# Fitting a helical minibinder to the acidic loops of a DUF1963 protein

The target, a DUF1963 domain-containing protein from Paenibacillus, offers a site built largely of loops, where carboxylates and backbone groups lie among aromatic rings and prolines. A binder has to cover the nonpolar patches while compensating each polar group for the water it displaces.

Target sequence: MNETVESIEKIKSCLKRPAVVFEIGGFRPPEDPLAPWFGKVTVAAREEKWPTLADGTPMWALGQVNLSTLDCVPEALKDVAFLAIFFGPKHPQQEDPNGTNWLIRTYASLEELVPLEQMKTSSHLKPFPMRPGEPVEDYPVWDGGDIPEDISDLILRLEDEGKIEGYHDLIELHGGFKIGGHPCFIQPGTSVSESFEFVLQIDSTEKGNLMWGHDSGCAYFFRDPRTNEWCMTWDCY

Starting binder: MSDERRRLAGAFEDELADLRERFFVARRAVKRDGSAAEELAELSEALQQNHSEMVELLTREERIIVYERARRRR

All structures and binding effects described here were computed, and none was measured. Each variant was made from the template, the best design at that point. Residues numbered up to 74 belong to the three-helix binder, and all higher numbers to the target.

## 1. R20→I/R63→V

According to the structural model, R20→I/R63→V decreased binding. On helix 1, I20 lay against D143 and P188 but lost the arginine's salt bridge to D143. On helix 3, V63 still touched Y237 but gave up the D215 salt bridge and a hydrogen bond to the Y237 backbone. Removing positive charge beside these aspartates probably cost more than nonpolar contact returned.

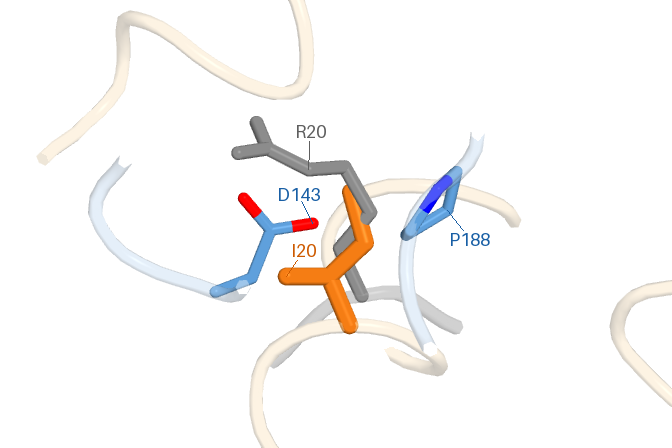
R20→I beside target D143 and P188, with the old side chain gray, the new one orange and target residues blue. Here and below, any dashes link polar atoms that lie close in one sampled model; only those that persist from model to model count as bonds in the text.

## 2. R20→W/E68→D

For this binder, R20→W/E68→D was predicted to hinder binding severely. W20 kept contact with P188 but replaced the D143 salt bridge with a hydrogen bond. On helix 3, D68, a methylene shorter than glutamate, no longer reached Y237, and R74 lost its hold on L156 and E159. Either mutation could have been responsible.

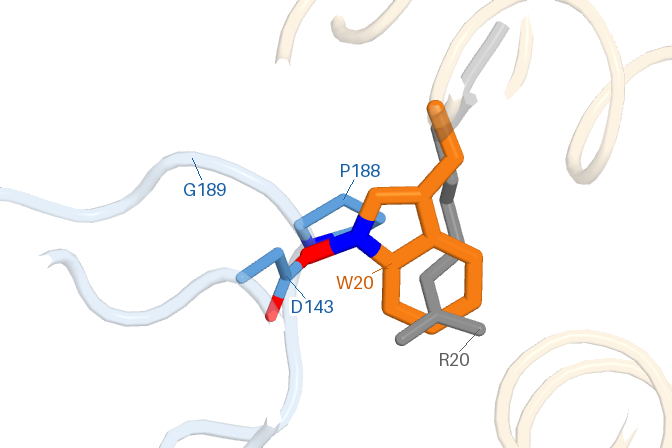
R20→W with target D143, P188 and G189.

## 3. R27→A/V55→I/I64→V

With R27→A/V55→I/I64→V, computed binding deteriorated sharply against the template, and the binder could not be placed reliably. R27 on helix 1 had hydrogen-bonded to the D143 backbone, which alanine's side chain cannot do. The other mutations were conservative, altering V55 (helix 2) against H214 and I64 (helix 3) against Y237, so I suspected the arginine most.

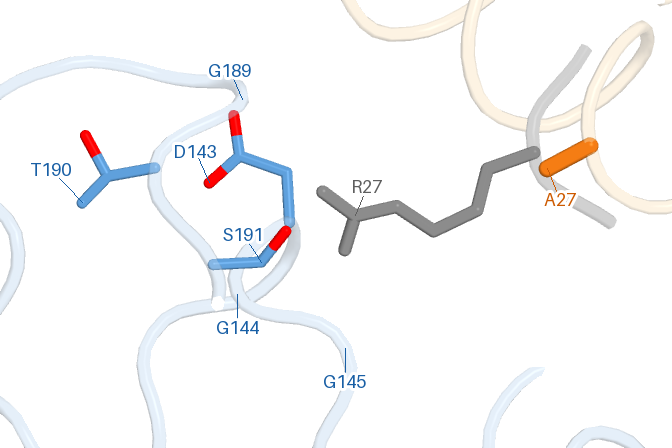
R27→A, overlaid on the template's pose, near target D143–G145 and G189–S191.

## 4. R27→L/H51→D

The model indicated that R27→L/H51→D greatly decreased binding, leaving the binder's position uncertain. Leucine offered bulk but no donor for the D143 backbone. H51 on helix 2 had hydrogen-bonded to Q187 and the backbone of Y237, the last residue of the target chain. An aspartate there would plausibly be unwelcome on so acidic a surface.

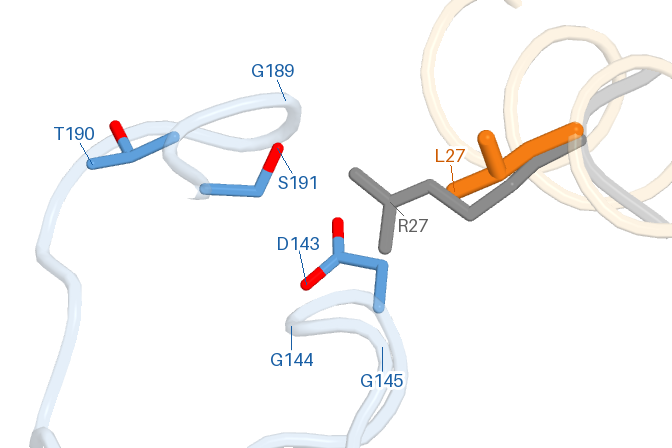
R27→L, superimposed on the template's pose, near target D143–G145 and G189–S191.

## 5. F24→L/R63→W/I64→V

F24→L/R63→W/I64→V was expected to hinder binding. L24 on helix 1 still met W142 and added D143, while V64 stayed on Y237. W63 rested against D215 and Y237 without the arginine's salt bridge or backbone hydrogen bond, the likeliest source of the loss. R28 also lost its salt bridges to E149 and D153.

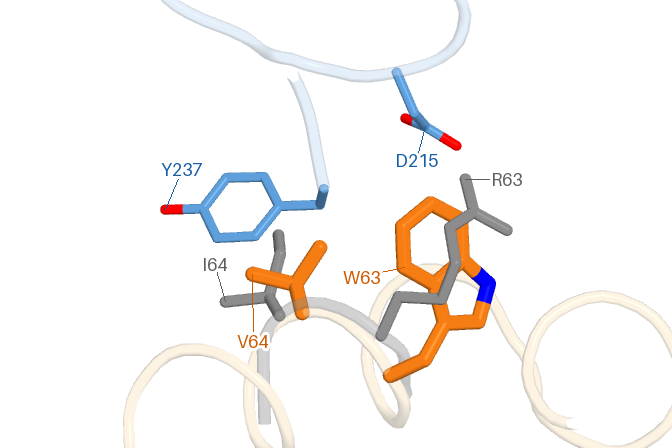
R63→W and I64→V beside target D215 and Y237.

## 6. H51→V

Under H51→V, predicted binding fell far below the template's, and no dependable complex emerged. This single mutation isolated the histidine's importance. Valine is short, branched and unable to reproduce the imidazole's hydrogen bonds to Q187 and the Y237 backbone, suggesting a need for both reach and polarity.

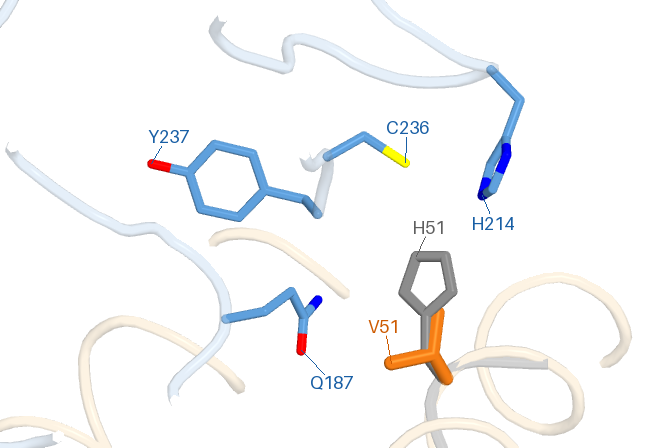
H51→V among target Q187, H214, C236 and Y237.

## 7. F24→M/H51→T/R71→M

In the model, F24→M/H51→T/R71→M decreased binding steeply, with no trustworthy arrangement of the chains. M24 removed the ring beside W142. M71 removed a charge from helix 3, where arginine had contacted H168, L173 and the F185 backbone. Threonine is polar but shaped like valine, so position 51 alone might have accounted for the result.

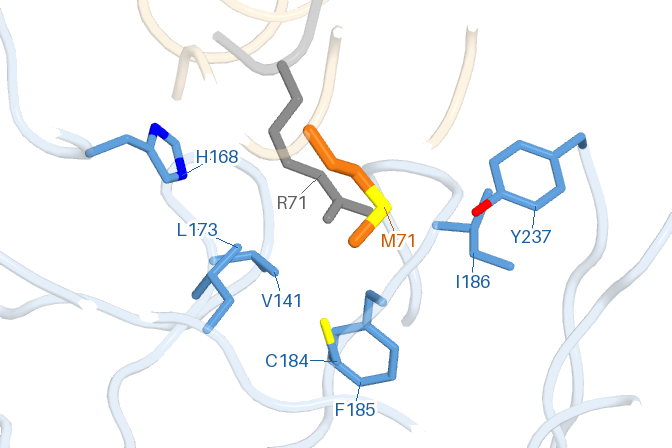
R71→M with target V141, H168, L173, C184–I186 and Y237.

## 8. R32→Y/R63→F

For this binder, R32→Y/R63→F was computed to hinder binding badly, and docking became uncertain. R32 on helix 1 had paired with E149, and R63 with D215. Neutral rings cannot form those salt bridges, which probably anchored separate parts of the interface.

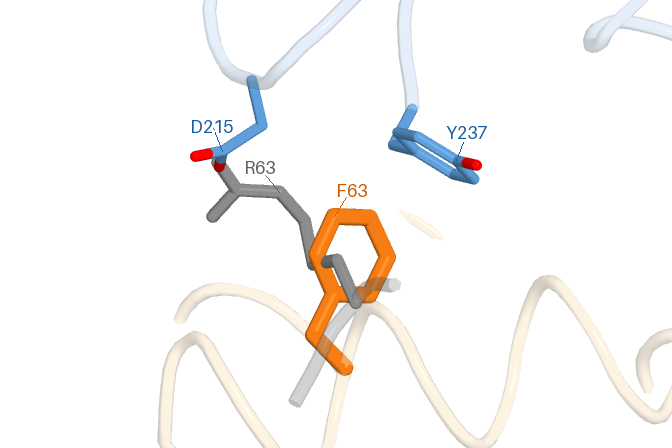
R63→F beside target D215 and Y237.

## 9. F23→T/R28→L

With F23→T/R28→L, modelled binding deteriorated heavily and no convincing pose remained. Both sit on helix 1, where F23 had covered G189 and R28 had bridged E149 and D153. Leucine beside those carboxylates seemed a poor match, though losing the ring may also have mattered.

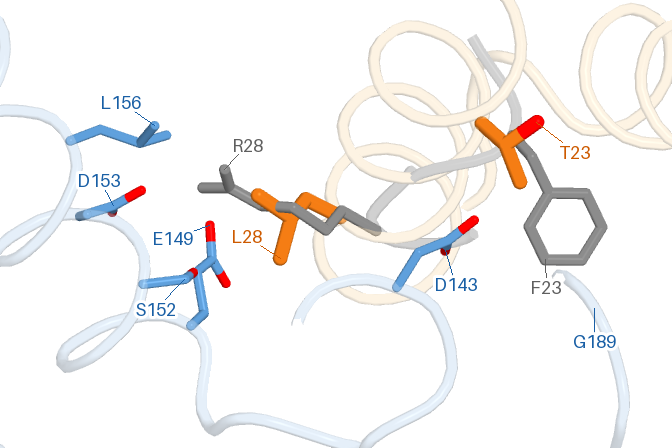
R28→L and F23→T with target D143, E149, S152, D153, L156 and G189.

## 10. D3→E/R71→K

According to the structural model, D3→E/R71→K increased binding, and this variant became the template. Position 3, early in helix 1, made no persistent target contact before or after. K71 kept the positive charge and the hydrogen bonds to H168 and F185, but leaned on V141 instead of H168 and L173. The slimmer lysine may have fitted better, although its effect was not isolated.

Elsewhere, R20 gained a hydrogen bond to the I186 backbone and Y67 one to Q187. H51 let go of Q187, hinting that its bond to Y237 mattered more.

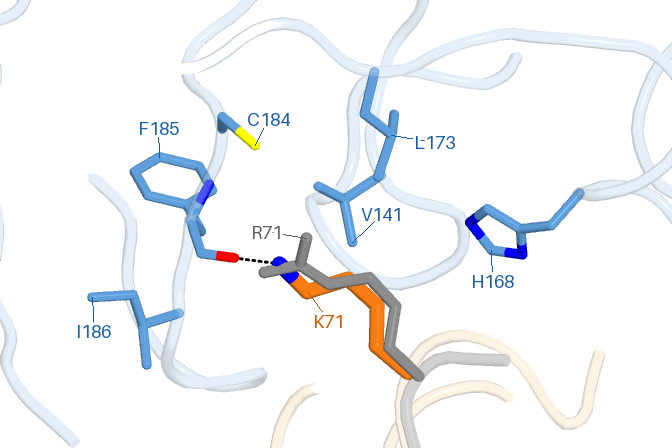
R71→K among target V141, H168, L173 and C184–I186.

## 11. F24→L/R60→K

F24→L/R60→K was predicted to hinder binding. L24 retained W142 but lost contact with D143. In this template, R60 on helix 3 formed a salt bridge with E206 and a hydrogen bond to the D215 backbone. K60 made neither, though it touched D215 and bonded to S216. Arginine's longer, branched head may have been needed to span these partners.

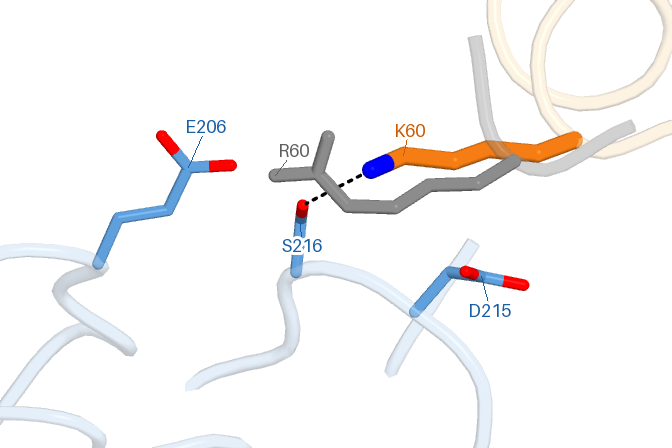
R60→K with target E206, D215 and S216.

## 12. F24→Y/R27→Y/H51→L

After F24→Y/R27→Y/H51→L, computed binding dropped far below the template's, and the complex was poorly defined. Y24 added a hydroxyl near W142 and D143. Tyrosine could hardly replace R27's hydrogen bonds to the backbones of D143, G144 and P188, and L51 had no polar group for Y237. Those losses were plausible causes.

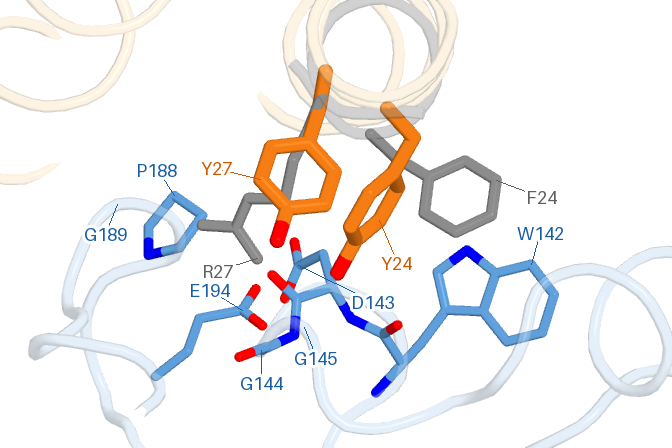
R27→Y and F24→Y, laid onto the template's pose, with target W142–G145, P188, G189 and E194.

## 13. F23→H

The model indicated that F23→H increased binding, and it was carried forward. Phenylalanine had lain on P188 and G189. Histidine kept a flat ring on P188 while touching and hydrogen-bonding to D143, a combination that apparently suited this boundary between proline and carboxylate. R27 and K31 also gained salt bridges to D146, while R27 released the D143 backbone.

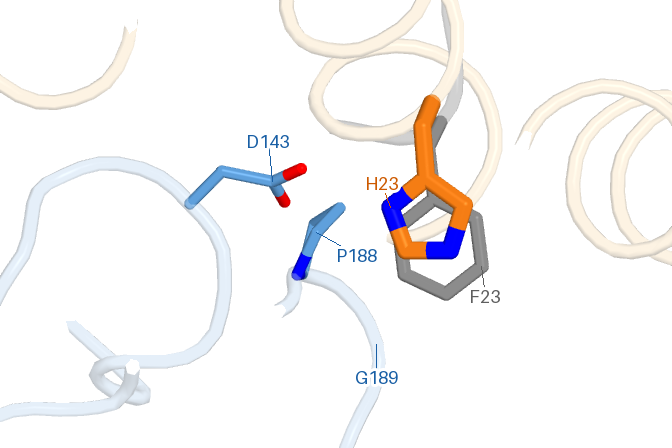
F23→H beside target D143, P188 and G189.

## 14. F24→L/Q49→R/M54→S

For this binder, F24→L/Q49→R/M54→S was expected to help binding, and it became the template. L24 contacted W142 and D143 as phenylalanine had. Positions 49 and 54 on helix 2 had no lasting target contact in either form. E21 gained a hydrogen bond to W142 and R27 regained the D143 backbone, but R27 left D146, and H23 lost its D143 hydrogen bond and P188 contact.

These contacts did not clearly explain the gain. F24→L had also appeared in variants that fared worse, so it could not be credited alone.

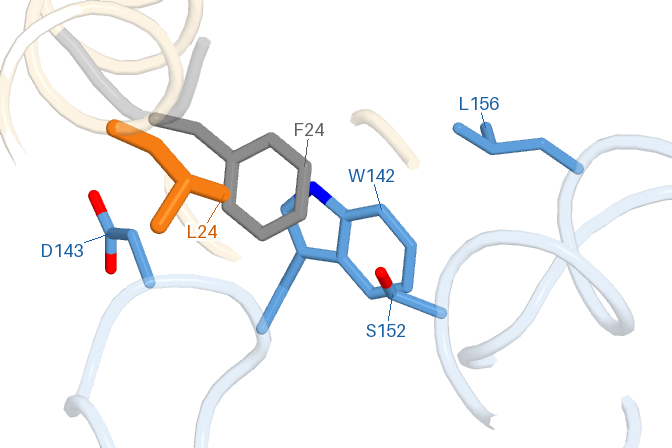
F24→L with target W142, D143, S152 and L156.

## 15. E21→M/R27→I/R63→P

With E21→M/R27→I/R63→P, predicted binding deteriorated drastically, and the binder found no reliable placement. M21 on helix 1 removed the carboxylate bonded to W142, and I27 could not replace bonds to S191 and the D143 backbone. P63 discarded the D215 salt bridge and probably distorted helix 3.

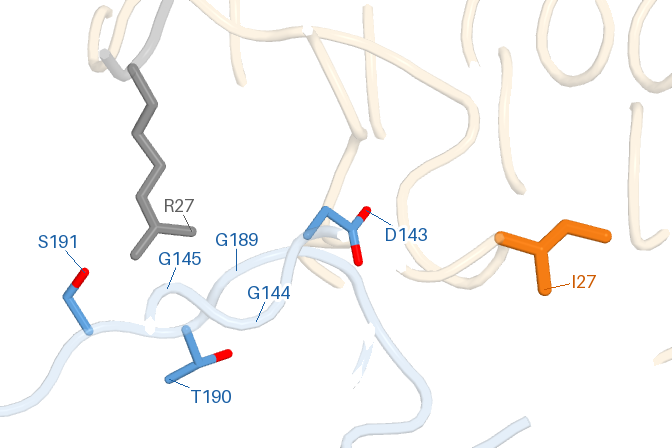
R27→I, overlaid on the template's pose, near target D143–G145 and G189–S191.

## The resulting design

Variant 14 was the best overall, carrying D3→E/F23→H/F24→L/Q49→R/M54→S/R71→K. Its interface was modelled with confidence, and its predicted binding was far better than the starting design's.

Final binder: MSEERRRLAGAFEDELADLRERHLVARRAVKRDGSAAEELAELSEALQRNHSESVELLTREERIIVYERAKRRR

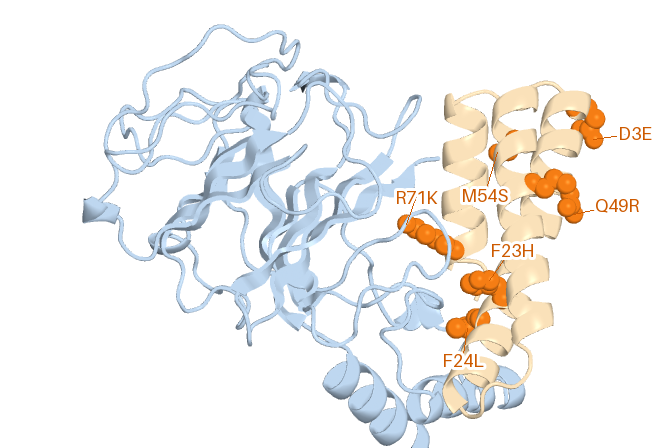
The final complex, with the target pale blue, the binder pale orange and side chains differing from the start as orange spheres.

## What this target wants

The predictions favor long, positively charged side chains facing the target's carboxylates and loop backbones: R20 and R27 around D143, R28 and R32 near E149, and R60 and R63 at D215. K31 and R74 add salt bridges to E194 and E159, though neither was varied. The models also favor H51 bonded to the Y237 backbone, with I64, Y67 and E68 gathered around that tyrosine.

Nonpolar contact comes from leucine or phenylalanine at 24 against W142, L47 on P188 and V55 on H214. Histidine was preferred to phenylalanine at 23, and lysine was well accommodated at 71.

The predictions argue against trading interface arginines for hydrophobic or aromatic residues, particularly at 27 and 63, and against shortening R60 or E68, although all these mutations came in combinations. The clearest warning concerns H51: every variant lacking it, including a single mutant, suffered a large loss in predicted binding.